Mutating a minibinder against a lipocalin-like protein

The target is a lipocalin-like domain-containing protein from Flavobacteriaceae.

Target sequence: MKNTILLTFIFLLFTSISCEKADGIASELQGNAIIGTWNRIDEIPSGGIREDYRYFDVETLHTFELDGTYTYKVNYYGFKDENLNELMGQSENKGTFEVYNDSVFMRVCENTSWEKGFKPKPETIQLNGEAYGNRFIIKKETLTLYYISYPADAPVQTQMSFKRVE

Starting binder sequence: EELDLTDPKIREELLEEVEKARKEEKKKKGKSSDHILLFKVDFKGYEFEVIYVESPGQSYDYIFIRPLDN

The predicted pose of the binder on its target:
Amino acid sequence: MKNTILLTFIFLLFTSISCEKADGIASELQGNAIIGTWNRIDEIPSGGIREDYRYFDVETLHTFELDGTYTYKVNYYGFKDENLNELMGQSENKGTFEVYNDSVFMRVCENTSWEKGFKPKPETIQLNGEAYGNRFIIKKETLTLYYISYPADAPVQTQMSFKRVE
Amino acid sequence: EELDLTDPKIREELLEEVEKARKEEKKKKGKSSDHILLFKVDFKGYEFEVIYVESPGQSYDYIFIRPLDN
């Protein structure tokens, strides 16, 4: 339920909560292993939903920069055959982050998105969402974020892993 | 009658239907532990393809919504 409420609120943005950039934290981030870009690609079978596509790829990227700026990107690709992919849509969140102990806190300040068919022209909206904290562990080139999912309106502790790109 | 997806009120109504469908889809599958769901939603006489993406660290989960060609 909570994720559902937050999702509806974000996409219908007339939000009242203001977003501020983090001040003077670049020196505290120097040498932190989380700095950089991390991605994950999930291959999703069409499942009969779209007969003209065999499968889709969803690529998610987290970028943490030394100046405390943060970017989260989702790319959605459709594959009509094994040799052709089509970028069907993109969503990009920009904002700030802070690290405290083994947790990262991300605040989304701006979203730009487009979708072939539904929202073909990119649309940028300002967001004033709360900062959300995730415990994280980095081992070699793998970032794991821990979070609570609500698959049936009940909390389930889970995790998602990403590979370092740079 | 054409559906005006640039109207914020229409978008809000569509998103509410998408969220209802997401919950029902998750209950029906029960077995899926994937972070992404692919499903259909009927809204005002049109079919929509929805890709729902769990997004840790974000204040919301991402949803891509595309009308199906019918």

All structures and outcomes here were computed, and none comes from a binding experiment.

Step 1. Three mutations in a binder loop, Pro56 to Glu, Tyr60 to Ile and Tyr62 to Glu, left predicted affinity about unchanged. Glu56 lost proline's contact with target Leu145 but hydrogen-bonded through its backbone to Asn134. Ile60 traded hydrogen bonds to target Asn93 and Asn111 for contact with Leu127, while Glu62 left target Tyr72 and bonded to Ser91. The binder shifted, and gains may have offset losses. The starting design remained the current lead.

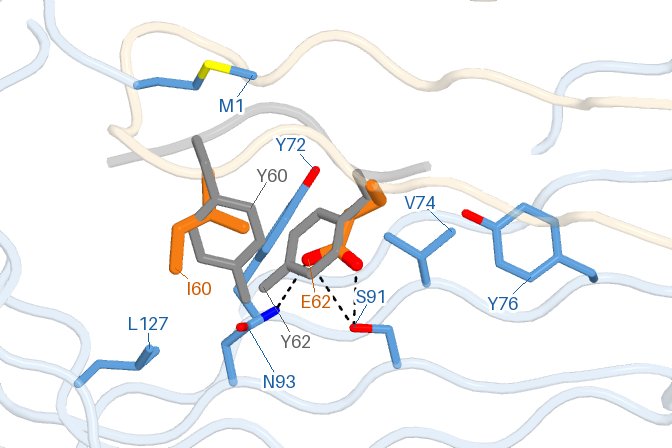
Binder Tyr62 to Glu and Tyr60 to Ile, with old side chains gray, new ones orange, and target residues including Tyr72, Ser91, Asn93 and Leu127 blue. Only one of the repeated predictions is pictured each time, with dashes for its possible hydrogen bonds; the description keeps to bonds found in a majority of the models.

Step 2. Glu19 to Arg in the binder's helix, with Glu54 to Gln and Ser55 to Pro in the loop, was expected to reduce affinity. Position 19 made no lasting contact either way. Gln54 lost the glutamate's hydrogen bonds to target Tyr147 and Ser149, and Pro55, lacking a hydroxyl, touched target Tyr72 without bonding to it. The binder also moved, so the cause was hard to isolate.

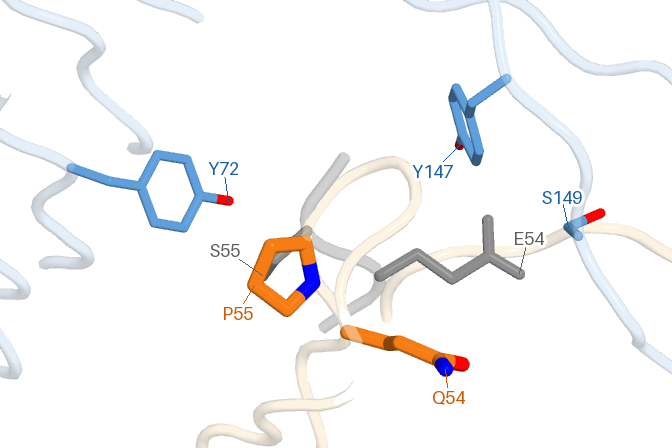
Binder Glu54 to Gln and Ser55 to Pro, with target Tyr72, Tyr147 and Ser149.

Step 3. Changing helix residue Arg22 to Ile had no appreciable predicted effect. The arginine had only grazed target Tyr150 and Pro151, and isoleucine found no steady partner, so there was probably little to lose.

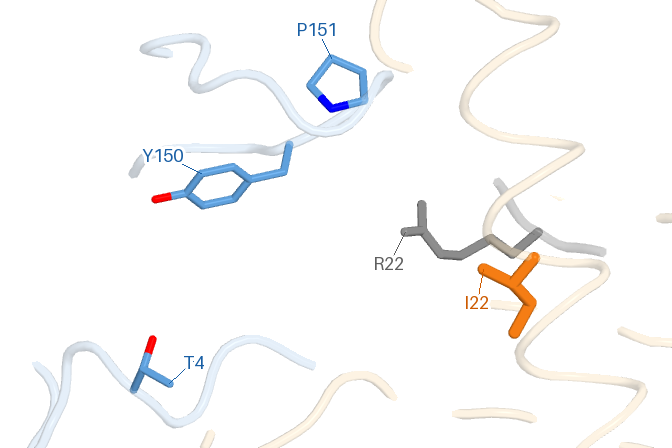
Binder Arg22 to Ile, with target Tyr150 and Pro151.

Step 4. With the loop mutation Pro56 to Val, the modelled interface deteriorated. Valine met the same target residues, Leu145, Tyr147 and Met160, but the binder shifted and its Glu54 lost its hydrogen bonds. Similar disturbances had been tolerated in step 1, so the contacts did not fully explain the decline.

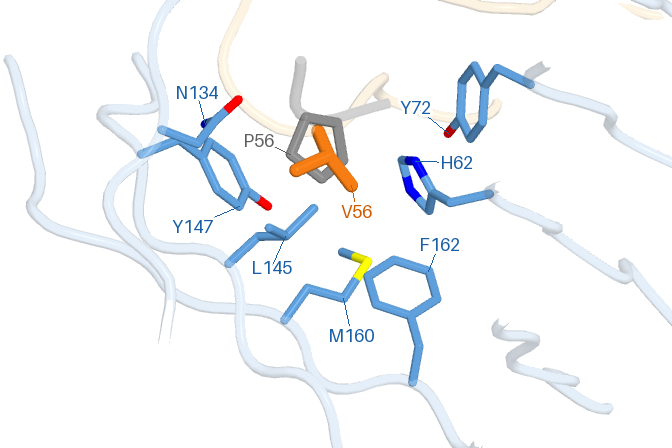
Binder Pro56 to Val, with target Leu145, Tyr147 and Met160.

Step 5. Glu54 to Met, alone, gave lower predicted affinity. Methionine did not replace the carboxylate's hydrogen bonds to target Tyr147 and Ser149, and the binder changed position. A nonpolar side chain appeared poorly suited to this hydroxyl-bearing patch.

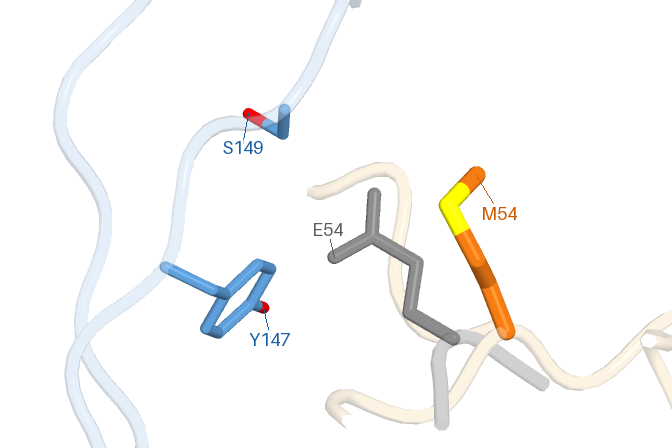
Binder Glu54 to Met, with target Tyr147 and Ser149.

Step 6. Leu14 to Val in the helix, Lys31 to Leu in a loop and Arg66 to Met in the third strand were together expected to enhance affinity. Val14 kept contact with target Phe118, and position 31 stayed free of the target. Arg66 had lain near the like charge of target Arg50, whereas neutral Met66 nestled against target Tyr76, Met88 and Lys116. Relief of repulsion was a plausible, though not isolated, cause. This design became the current lead.

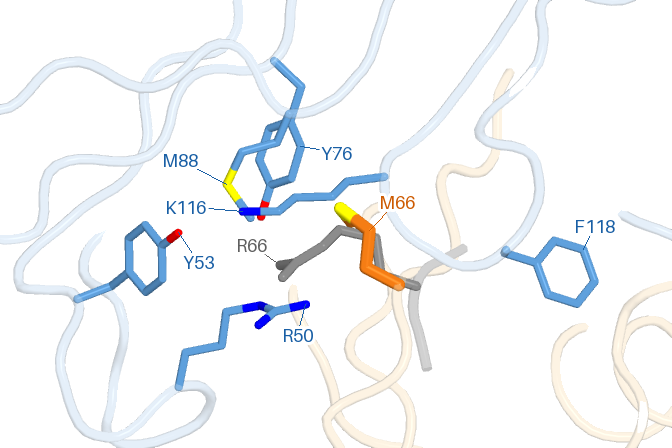
Binder Arg66 to Met, with target Arg50, Tyr76, Met88 and Lys116.

Step 7. When helix residues Arg11 and Glu13 became Trp and Leu, and loop residue Gln58 became Ile, predicted affinity was much lower. Trp11 still touched target Phe118 but lost arginine's hydrogen bond to that residue's backbone and its salt bridge to target Glu123. Ile58 could not keep the hydrogen bonds to target Tyr70 and Asn93, while position 13 had no partner. Removing polar anchors at separate sites may have caused the accompanying shift of the binder.

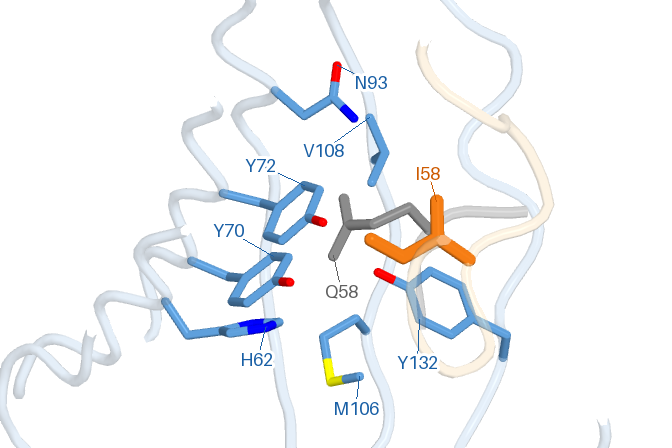
Binder Gln58 to Ile, with target Tyr70, Tyr72 and Asn93.

Step 8. Glu19 to Thr and Lys26 to Phe in the helix, plus Gly57 to Leu in the loop, left the modelled interface about as good as before. Thr19 engaged nothing, and Phe26 stayed against target Pro151 without lysine's hydrogen bond to the Tyr150 backbone. Leu57 exchanged a backbone bond to target Asn134 for contact with Tyr70 and Met106, perhaps an even trade. The current lead was retained.

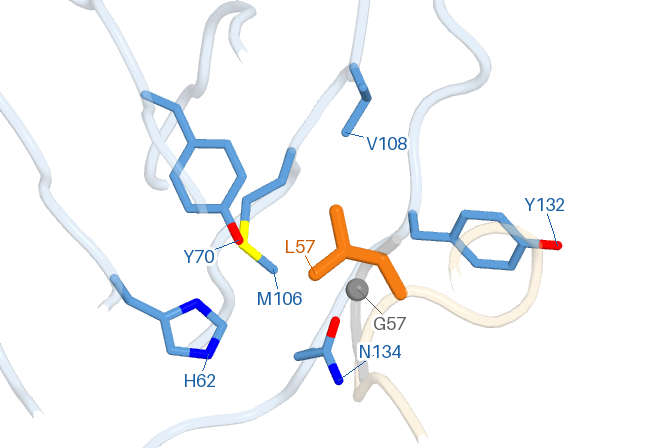
Binder Gly57 to Leu, with target Tyr70, Met106 and Asn134.

Step 9. For Arg11 to Glu, Gly57 to Ile and Met66 to Asn, the predicted effect was negative. Glu11 replaced the salt bridge partner of target Glu123 with a like charge, and the short, polar Asn66 only brushed its target neighbours. Ile57 reached target Tyr70, Met106 and Tyr132, much as leucine had, making the other mutations the likelier causes.

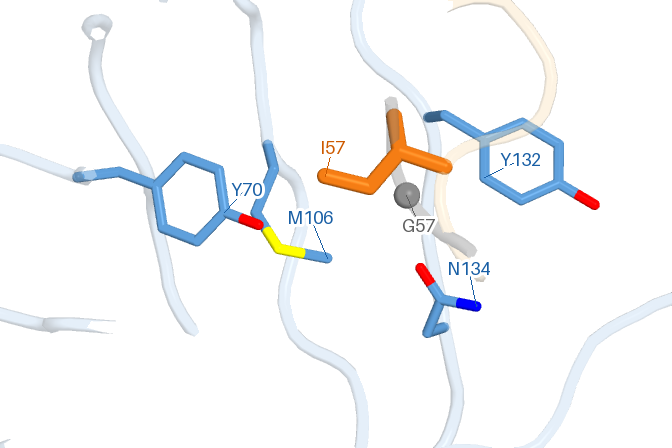
Binder Gly57 to Ile, with target Tyr70, Met106, Tyr132 and Asn134.

Step 10. Shortening loop residue Glu54 to Asp made little difference to predicted affinity, and the current lead stood. Aspartate lost the hydrogen bonds to target Tyr147 and Ser149 and only skimmed Met160. Those bonds were therefore apparently dispensable. Given the results with glutamine and methionine, negative charge may have mattered more.

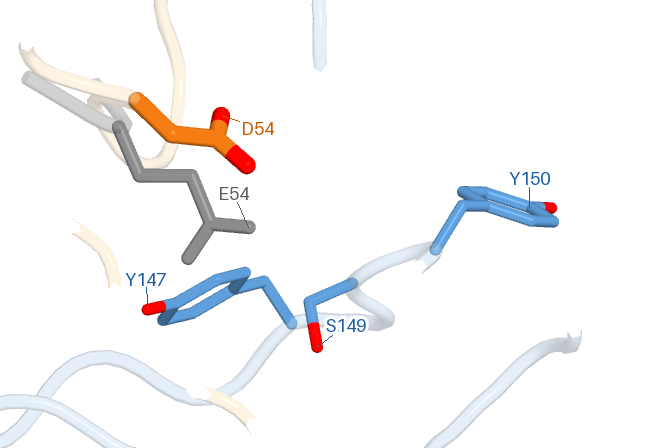
Binder Glu54 to Asp, with target Tyr147 and Ser149.

Step 11. The modelled interface deteriorated with Glu16 to Lys in the helix, His35 to Pro in a loop and Leu37 to Ile in the first strand. Positions 16 and 37 had no steady target contact before or after. Pro35 remained against target Met160 but lacked histidine's hydrogen bonds to Arg40 and Asp42, the most visible loss.

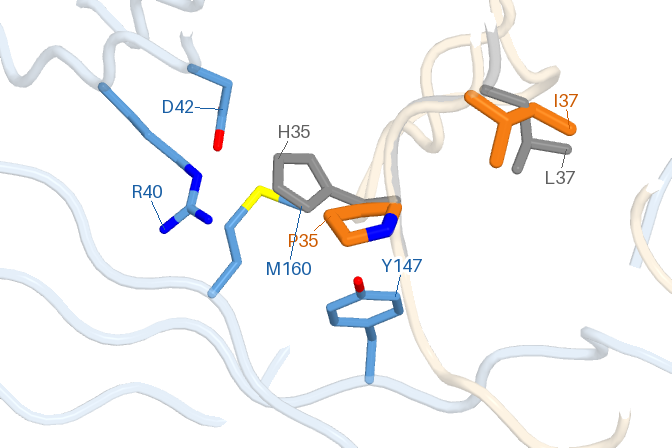
Binder His35 to Pro and Leu37 to Ile, with target Arg40, Asp42 and Met160.

Step 12. His35 to Pro, now combined with Lys26 to Arg and the loop mutation Asp61 to Pro, was expected to reduce affinity. Arg26 touched target Pro151 but did not bond to the Tyr150 backbone, and position 61 made no contact. The bonds to target Arg40 and Asp42 vanished again, strengthening the case for histidine without proving it.

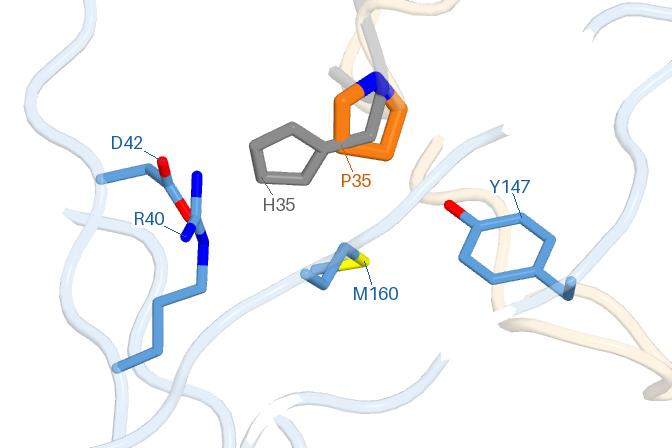
Binder His35 to Pro, with target Arg40, Asp42 and Met160.

Step 13. Glu16 to Asn, Asp61 to Phe and Met66 to Trp lowered predicted affinity. Of these positions, only 66 engaged the target. Tryptophan kept target Met88 and Lys116 and reached Gly117, but left Tyr76, while neighbouring binder Pro67 lost its backbone bond to target Arg50. The rigid ring may have fitted less well than flexible methionine.

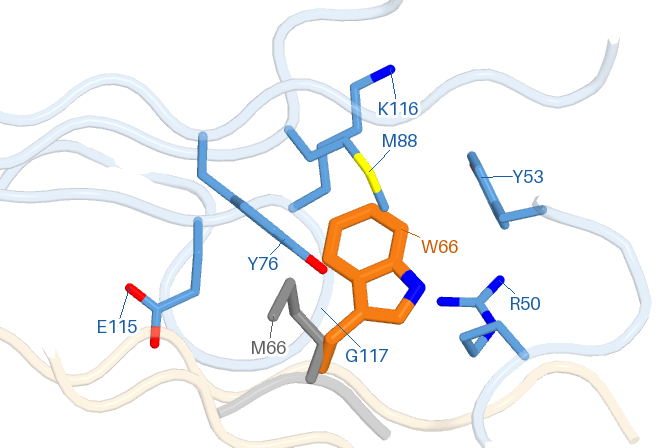
Binder Met66 to Trp, with target Arg50, Tyr76, Met88, Lys116 and Gly117.

Step 14. Mutating Glu49 to Met in the second strand had a positive predicted effect. Methionine gave up a salt bridge to target Arg50 and a hydrogen bond to Tyr76, yet stayed against target Ile49 and Phe56. Binder Ile51 also gained contact with that phenylalanine. Burying a carboxylate beside these nonpolar residues had probably cost more than its bonds repaid. This variant became the current lead.

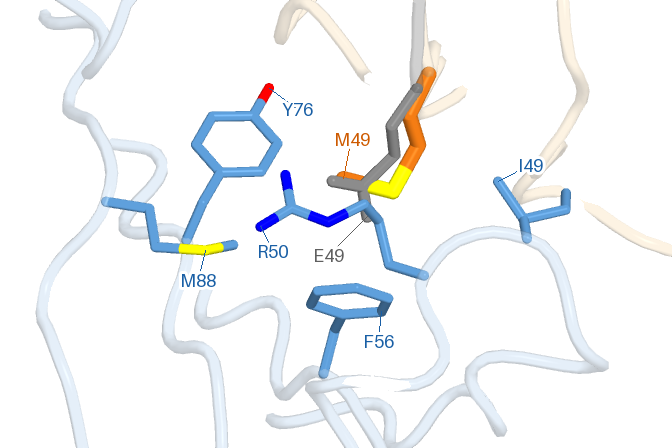
Binder Glu49 to Met, with target Ile49, Arg50, Phe56 and Tyr76.

Step 15. Predicted affinity was lower after Leu38 to Gln in the first strand, Tyr62 to Asn in the loop and Ile65 to Trp in the third strand. Polar Gln38 lost leucine's contacts with target Ser46 and Phe56, and Asn62 bonded to target Ser91 instead of Glu115. Trp65 lay against target Phe118, but binder Arg11 and Val14 no longer did, suggesting crowding. Any of these changes could have contributed.

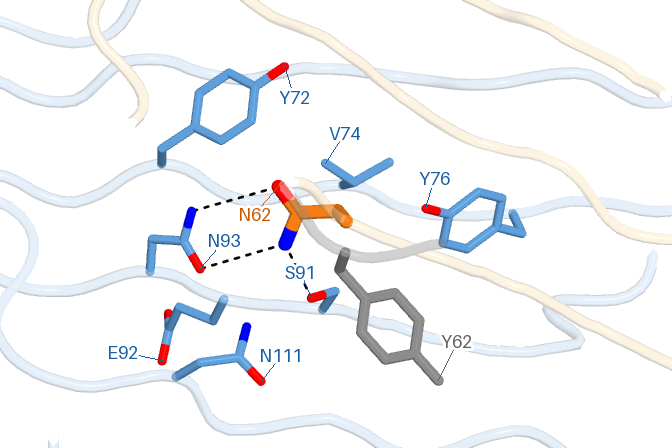
Binder Tyr62 to Asn, with target Val74, Ser91 and Asn93.

Step 16. Arg11 to Leu, Ile65 to Val and Met66 to Gln together had a negative predicted effect. Leu11 lost all steady contact, including the salt bridge to target Glu123. Val65 kept its backbone bond to target Glu115 but left Phe118, and Gln66 swapped nonpolar contacts for a hydrogen bond to the target's Lys116 backbone. The binder shifted, and its Val14 and Phe48 also released target Phe118, suggesting that this cluster had loosened.

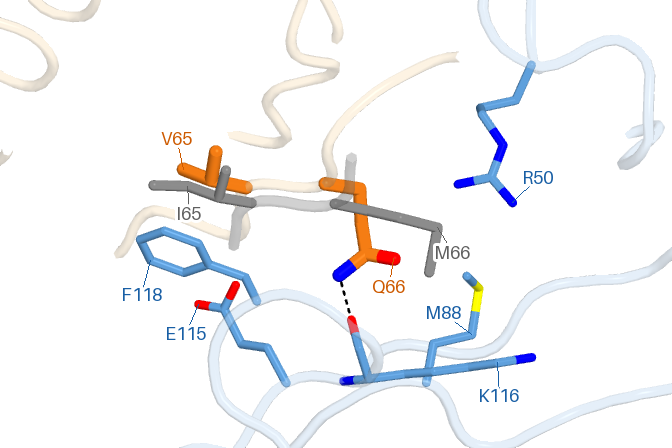
Binder Met66 to Gln and Ile65 to Val, with target Met88, Glu115, Lys116 and Phe118.

Step 17. With Lys27 to Arg in the helix, Glu47 to Asp in the second strand and Ile65 to Val, the modelled interface improved. Lys27 had only brushed target Pro151, whereas Arg27 rested against Ala152. Position 47 made no contact. Val65 this time preserved both the bond to target Glu115 and the contact with Phe118, so valine alone was unlikely to explain step 16. These small differences did not identify the source of the gain. The design became the current lead.

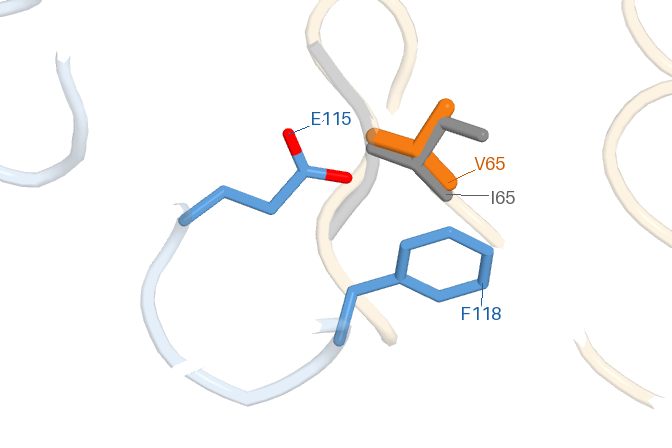
Binder Ile65 to Val, with target Glu115 and Phe118.

The best design overall combined the mutations of steps 6, 14 and 17. Its interface was predicted with confidence, and its predicted affinity was much higher than that of the starting binder.

Final binder sequence: EELDLTDPKIREEVLEEVEKARKEEKRKKGLSSDHILLFKVDFKGYDFMVIYVESPGQSYDYIFVMPLDN

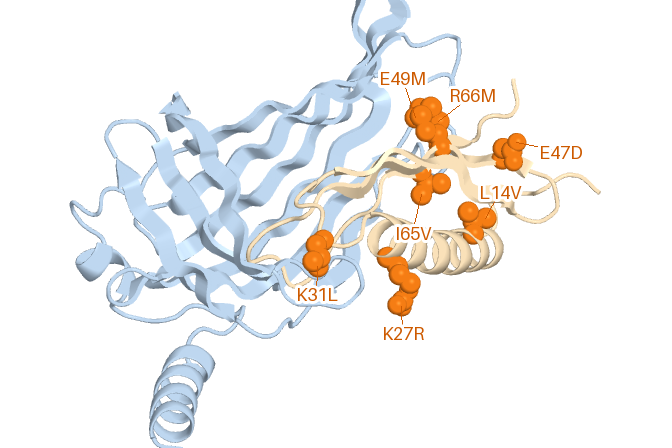
The final complex, with the target pale blue, the binder pale orange, and side chains that differ from the start as orange spheres.

The predictions favored nonpolar side chains over much of the binder's strands: Leu38, Met49 and Ile51 around target Phe56, and Met66 beside target Met88. Binder Val14, Leu15, Phe48 and Val65 gathered around target Phe118. The clearest single gain came from replacing the charge at position 49 with methionine. At position 66, designs with methionine fared better than those with arginine, asparagine, glutamine or tryptophan.

Elsewhere, the predictions favored keeping polar partners: binder Arg11 for target Glu123, His35 for target Asp42, and Gln58 for target Tyr70 and Asn93, although each was changed only alongside other mutations. They also favored an acidic residue at binder position 54 and proline over valine at 56, while position 57 could accommodate leucine. The changes to avoid appeared to be stripping out those polar anchors, placing positive charge at 66 beside target Arg50, and introducing bulky rings at 65 or 66.